The target is a rhodanese-like domain-containing protein from Chitinophaga, possibly a single domain of it: MRQQITTARLFGLEEISPEDVLRRLGEPGVRVIDNNPCASFKRHHIPGARHLDPGDYGAVDLECGQDDVLVFYCSDSLCGAAPYAAKRARNMGFTHVFVMTQGLTAWLKKGYPVKKV

The starting design is a 66-residue minibinder: NKRKENERELLSMFIENYDKFRENGVSDDEIIDIFYRMARSMYSSGDPRFARKMKKKIIKEIKKRQ

The two are predicted to dock like this:
Amino acid sequence: MRQQITTARLFGLEEISPEDVLRRLGEPGVRVIDNNPCASFKRHHIPGARHLDPGDYGAVDLECGQDDVLVFYCSDSLCGAAPYAAKRARNMGFTHVFVMTQGLTAWLKKGYPVKKV
Amino acid sequence: NKRKENERELLSMFIENYDKFRENGVSDDEIIDIFYRMARSMYSSGDPRFARKMKKKIIKEIKKRQ
Repeated sequence: MRQQITTARLFGLEEISPEDVLRRLGEPGVRVIDNNPCASFKRHHIPGARHLDPGDYGAVDLECGQDDVLVFYCSDSLCGAAPYAAKRARNMGFTHVFVMTQGLTAWLKKGYPVKKV
Repeated sequence: NKRKENERELLSMFIENYDKFRENGVSDDEIIDIFYRMARSMYSSGDPRFARKMKKKIIKEIKKRQ
């Protein structure tokens, strides 16, 4: 079967589940990047996430080494912001780049913790 | 400027991989829809005029390959 292909898979990006992200929160060398609108980030985001505009961020904004793990997320599987941002990171030379395709919607539905600004 | 660079980068991501997408069974309509949604989400300010402009560009590029 070809099921509905995700944008991340279309661009050859690795995916990571909300459960795996939750398990890895706080690990050294794991960076979580919120690509939702700024208002959404202020209202709720994954603990420790950094907000970056998918089209305007550069490598220095990630504040990590190219061997660190990067996890990008936005709202849900239809959102293109995180796959775009993640592909940009791969093109910048980061080698361990993941998209949490299920997004913040799934995170919230599972009752996982969030922070606000 | 930065917006023009982002337009070119987004477009090239799809055009350079077009044949691969088709080989994996992704239709032209699916490619256009994914492209539009990515362009729609590209900036936090959310200007749909940019996404509509980019949609027109990808349709034109796909037609050139036919």

The site combines helices, which present target Leu10, Phe11, Tyr84, Lys87 and Arg88, with a loop carrying target Asp53, Gly55 and Asp56. The binder meets it mainly with two helices. All structures and binding effects here come from computation, and none has been measured. Each variant is made from, and compared with, the best design so far, called the baseline.

Phe21→Met changes a ring in the binder's first helix that rests against target Leu10 and Phe11. In the prediction, the variant looks like neither a better nor a worse binder than the baseline. Methionine reaches the same residues, so a flexible nonpolar chain can apparently stand in for the ring in this setting.

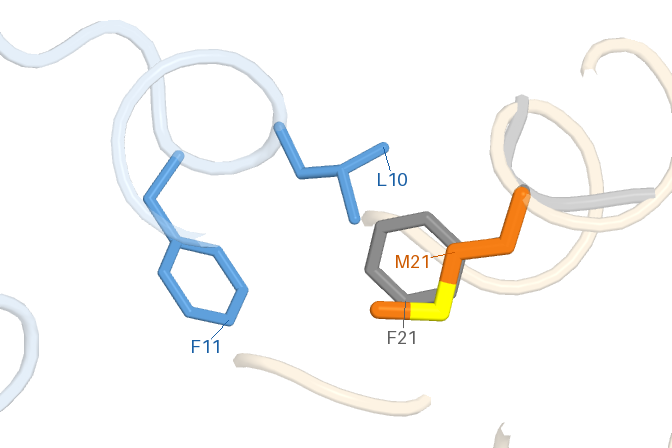
Phe21→Met beside target Leu10 and Phe11, with the old binder laid onto the new pose, the old side chain gray, the new one orange and target residues blue. Only one of the repeated predictions is pictured each time, with dashes for its possible hydrogen bonds; some don't hold up in repeat predictions, and the text doesn't count them.

Ser41→Ile, in the second helix, replaces a small polar residue touching target Ala81. Predicted affinity is unaltered. Isoleucine also touches Ala81, and its extra bulk finds no new partner, which may be why it brings no gain.

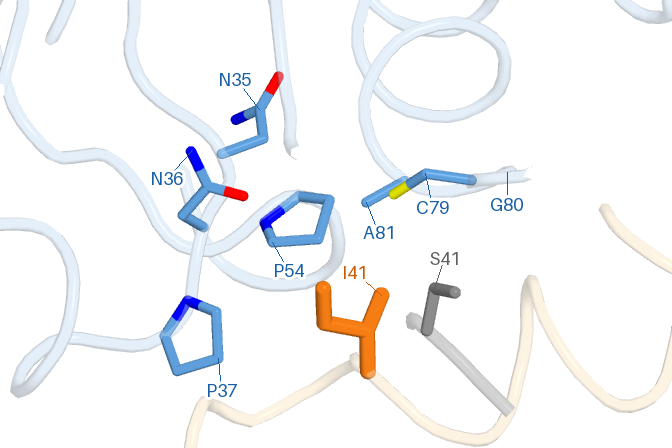
Ser41→Ile among target residues including Pro37, Pro54 and Ala81.

Met13→Val shortens a first-helix side chain that lies against target Phe11, Tyr84 and Lys87. Against the baseline, the variant loses on computed affinity. Valine retains only Phe11, and binder Phe21 also slips off that ring. A short, branched residue probably cannot span the surface that methionine covers.

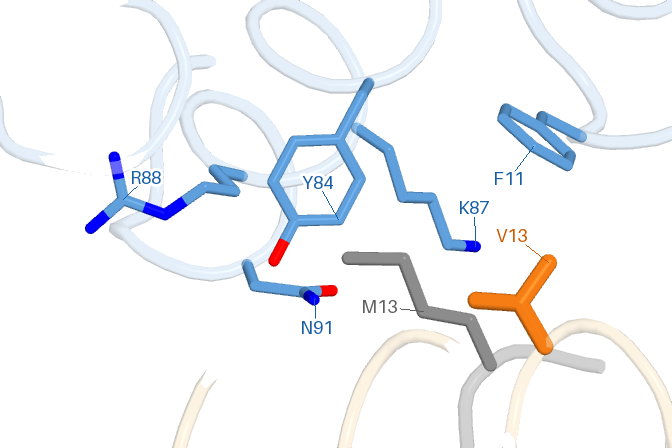
Met13→Val with target Phe11, Tyr84, Lys87 and their neighbors.

Met13→Lys puts a charged chain of similar length in the same spot among target Phe11, Tyr84 and Lys87. Modelled binding declines. The variant cannot be placed reliably on the target, so its contacts are unknown, but a positive charge would plausibly be costly in nonpolar surroundings close to Lys87.

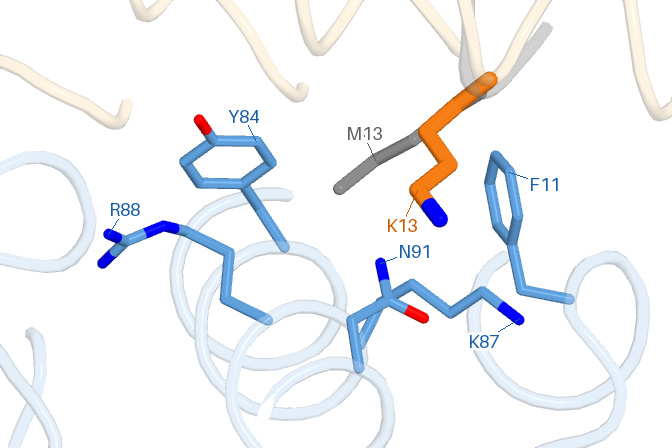
Met13→Lys, laid onto the earlier design's pose, near target Phe11, Tyr84 and Lys87.

Val26→Met alters the loop between the binder's helices, where valine touches target Leu10. The variant is predicted to associate as readily as the baseline. Methionine keeps the same partner, and its added length seems to offer nothing further.

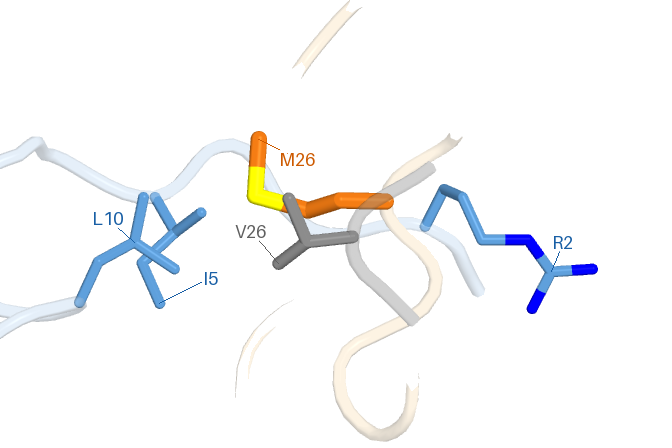
Val26→Met with target Arg2, Ile5 and Leu10.

Asn6→Glu replaces a first-helix amide that hydrogen-bonds to the backbone of target Gly55. The resulting binder is expected to grip just as firmly. The hydrogen bond disappears and glutamate sits near the like-charged target Asp53, but binder Lys2 gains a salt bridge to target Asp56 and some new packing appears elsewhere. These changes may cancel.

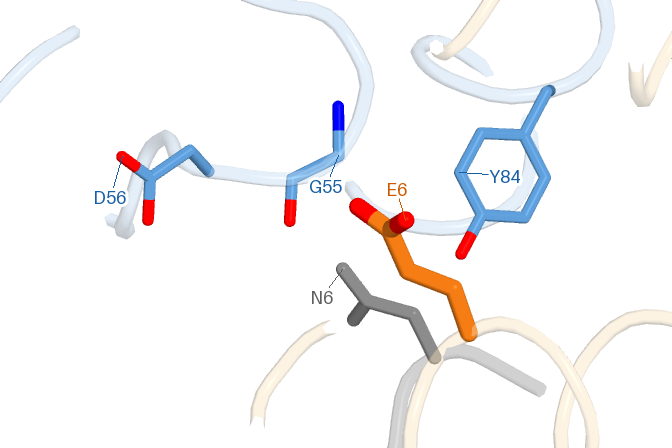
Asn6→Glu with target Gly55, Asp56 and Tyr84.

Phe21→Tyr adds a hydroxyl to the ring that meets target Leu10 and Phe11. The variant looks no stronger or weaker in the model. Tyrosine keeps Leu10 and hydrogen-bonds to target Thr7 but leaves Phe11, while binder Lys20 bonds to the backbone of target Leu10. The exchange appears roughly even, and the starting design remains the baseline.

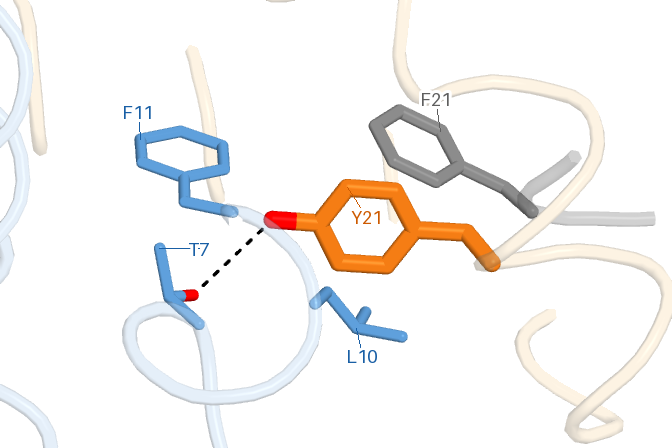
Phe21→Tyr with target Thr7, Leu10 and Phe11.

Lys2→Arg keeps the positive charge near the start of the first helix, where lysine sits close to the similarly charged target Arg88. Predicted affinity is improved, and this becomes the baseline. Arginine is still near Arg88, but now lies against target Gly55 and Asp56. Binder Asn6 and Glu9 settle against target Tyr84, and Glu9 trades its salt bridge with target Arg88 for a hydrogen bond to target Asn91. Since the charge is unchanged, a closer fit is the likelier explanation.

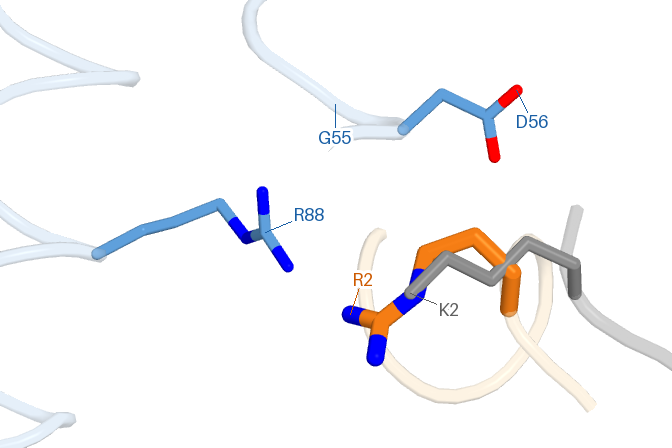
Lys2→Arg with target Gly55, Asp56 and Arg88.

Asn6→Ile makes a nonpolar residue of one that, in this baseline, touches and hydrogen-bonds to both target Gly55 and Tyr84. The variant loses on modelled affinity. Isoleucine still touches Gly55 but makes neither bond. Given that glutamate is tolerated in the starting design, the trouble may be lost polarity or the branched shape, more than the Gly55 bond alone.

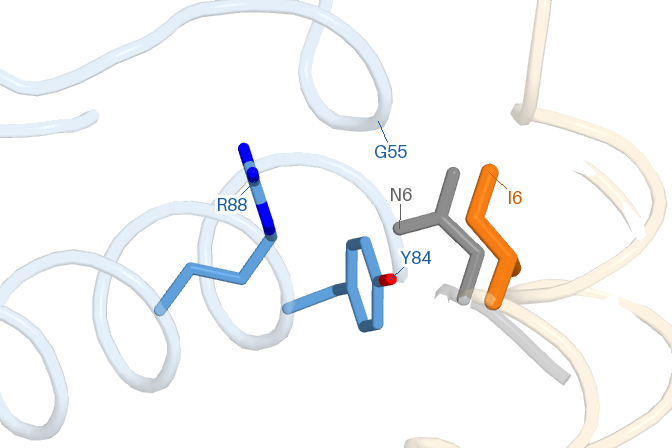
Asn6→Ile with target Gly55, Tyr84 and Arg88.

Met13→Lys now enters the binder carrying Arg2, again replacing the side chain that spans target Phe11, Tyr84 and Lys87. Computed binding declines sharply. Once more there is no trustworthy structure to inspect, though the result suggests that length cannot make up for losing methionine's nonpolar tip.

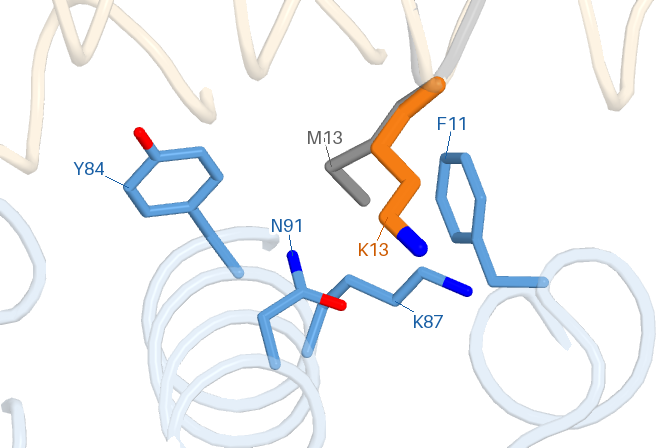
Met13→Lys, superimposed on the earlier design's pose, with target Phe11, Tyr84, Lys87 and Asn91.

Met42→Val shortens a residue at the end of the second helix that touches target Gly55 and Tyr84 and shares a backbone-to-backbone hydrogen bond with Gly55. The variant is predicted to associate more readily, and the mutation is carried forward. Valine preserves that bond and the Tyr84 contact, while it and binder Arg2 no longer press on Gly55. No contact is added, so the benefit may be relief of crowding beside the target loop.

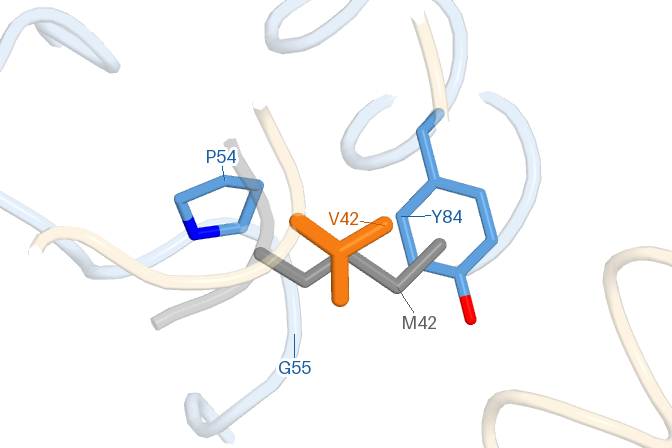
Met42→Val with target Pro54, Gly55 and Tyr84.

Phe35→Met removes a second-helix ring that touches target Phe11. This yields a binder expected to hold on as firmly as the baseline, and it is not kept. Methionine makes no lasting target contact, and binder Arg2 loses a salt bridge to target Asp56. However, binder Phe14 now meets Phe11 and binder Glu9 pairs with target Arg88, which may compensate.

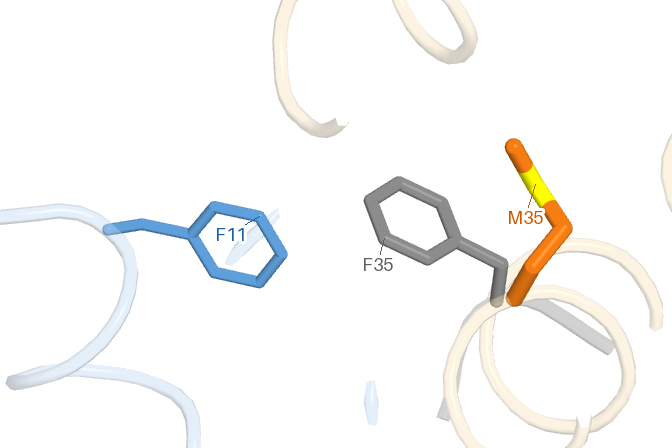
Phe35→Met beside target Phe11.

Val42→Ala further trims the residue that touches target Tyr84 and bonds through its backbone to target Gly55. The variant looks like a better binder in the prediction and becomes the baseline. Alanine keeps both interactions. Binder Arg2 exchanges its salt bridge with target Asp56 for a hydrogen bond to the Gly55 backbone. Binder Asn6 and Glu9 ease off Tyr84, with Glu9 now hydrogen-bonding to it and forming a salt bridge to target Arg88. Together with the valine result, this suggests that a small side chain lets the surrounding polar groups fit better.

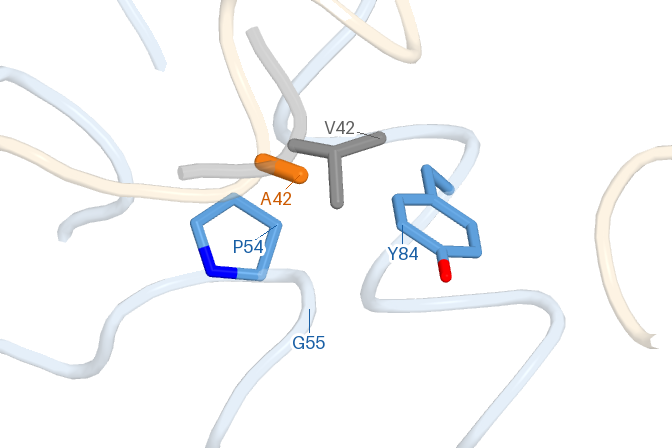
Val42→Ala with target Pro54, Gly55 and Tyr84.

Asn6→Val swaps the amide bonded to target Gly55 and Tyr84 for a nonpolar group of similar size. Predicted affinity is severely compromised. Valine touches both residues without hydrogen-bonding to either, and binder Ala42 loses contact with Tyr84. As with isoleucine, a branched hydrocarbon seems a poor partner for the backbone and hydroxyl groups here.

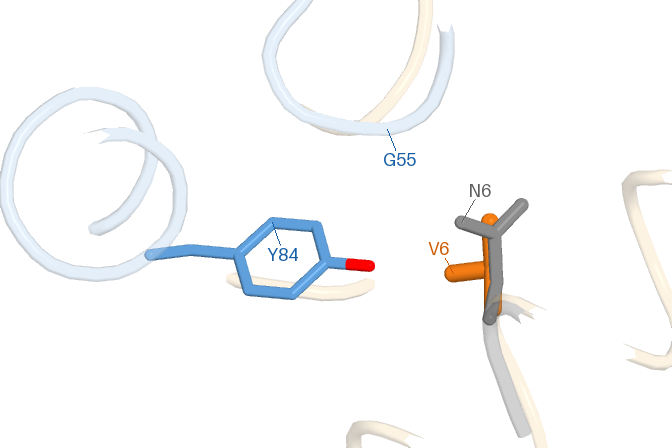
Asn6→Val with target Gly55 and Tyr84.

Met13→Tyr puts an aromatic ring where methionine meets target Phe11, Tyr84 and Lys87. The variant loses heavily on computed affinity. Yet tyrosine keeps those partners and adds a hydrogen bond to target Asn91, so its own contacts do not explain the result. Elsewhere, binder Glu9 stops leaning on target Arg88, and binder Ser41 and Ser44 lose hydrogen bonds to the backbones of target Ala81 and Cys38, respectively. The rigid ring may shift the way the whole binder sits.

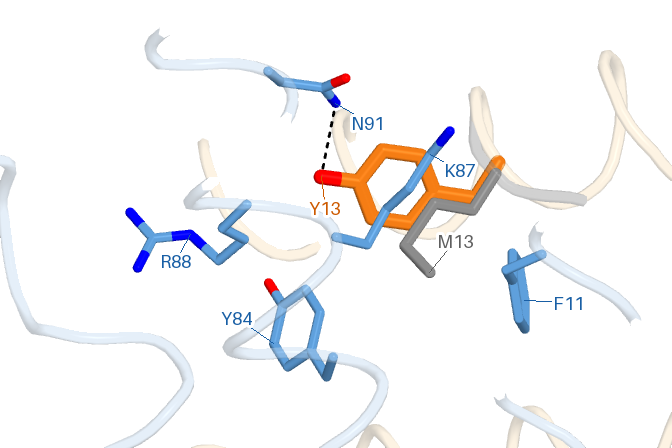
Met13→Tyr among target residues including Phe11, Tyr84, Lys87 and Asn91.

Glu7→Tyr changes a first-helix residue with no consistent target contact. Modelled binding declines. Tyrosine does not engage the target either. Binder Gly25 gains a hydrogen bond to target Arg2, but binder Ser41 loses its bond to target Ala81, and binder Ser44 its bonds to target Cys38 and His51. The effect is presumably indirect, and the contacts do not reveal how it arises.

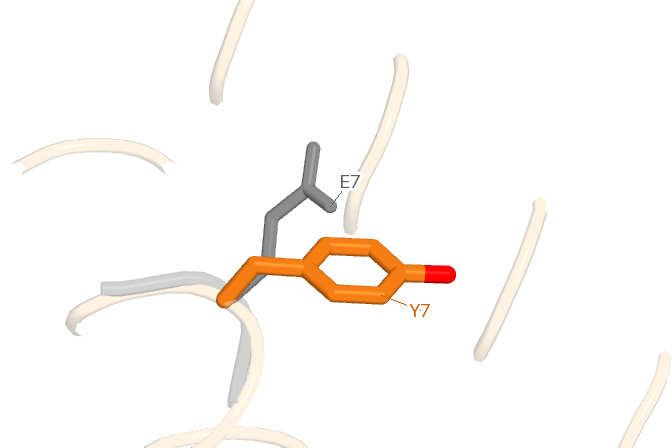
Glu7→Tyr, with no target residue close enough to be drawn.

Phe21→Met returns, this time in the binder carrying Arg2 and Ala42, where the ring still rests on target Leu10 and Phe11. The resulting binder is expected to grip less firmly. Methionine keeps both partners, but distant binder Ser44 loses its hydrogen bonds to target Cys38 and His51, which gains elsewhere apparently fail to offset. A mutation that is neutral in one background can thus be costly in another.

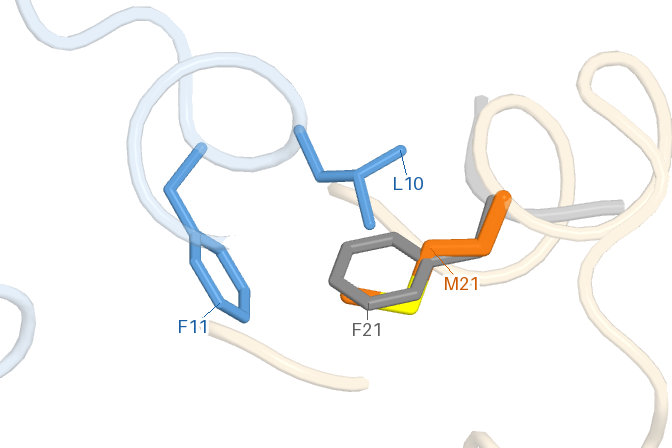
Phe21→Met with target Leu10 and Phe11.

The best design overall carries Lys2→Arg and Met42→Ala, the latter reached through valine, and is predicted to bind far better than the start, with a confidently modelled interface: NRRKENERELLSMFIENYDKFRENGVSDDEIIDIFYRMARSAYSSGDPRFARKMKKKIIKEIKKRQ

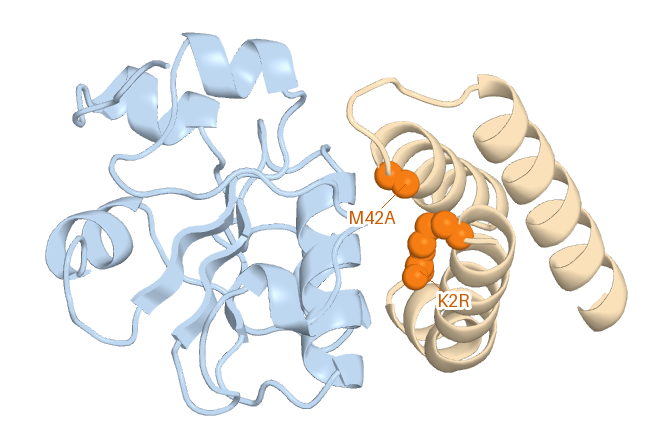
The final complex, with the target pale blue, the binder pale orange and the side chains that differ from the start as orange spheres.

For this target, the predictions favor a nonpolar core over target Phe11 and Tyr84, supplied by binder Leu10, Met13 and Met38. Of these only Met13 is varied, and it appears to need a long, flexible, uncharged side chain, since valine, lysine and tyrosine all fare worse. Near target Leu10, binder positions 21 and 26 accept other largely nonpolar residues in the starting design, although phenylalanine is the safer choice at 21.

Around the target's Gly55 loop, the predictions favor arginine at binder position 2, a polar residue such as asparagine at 6, and a small one at 42, where alanine does best of those tried. Binder Glu9 links to target Tyr84 and Arg88, while binder Ser41 and Ser44 supply hydrogen bonds whose loss accompanies several predicted declines. The things to avoid are branched nonpolar residues at 6, bulk at 42, and shortening, charge or a ring at 13, along with the assumption that a residue away from the interface, such as binder Glu7, can be changed freely.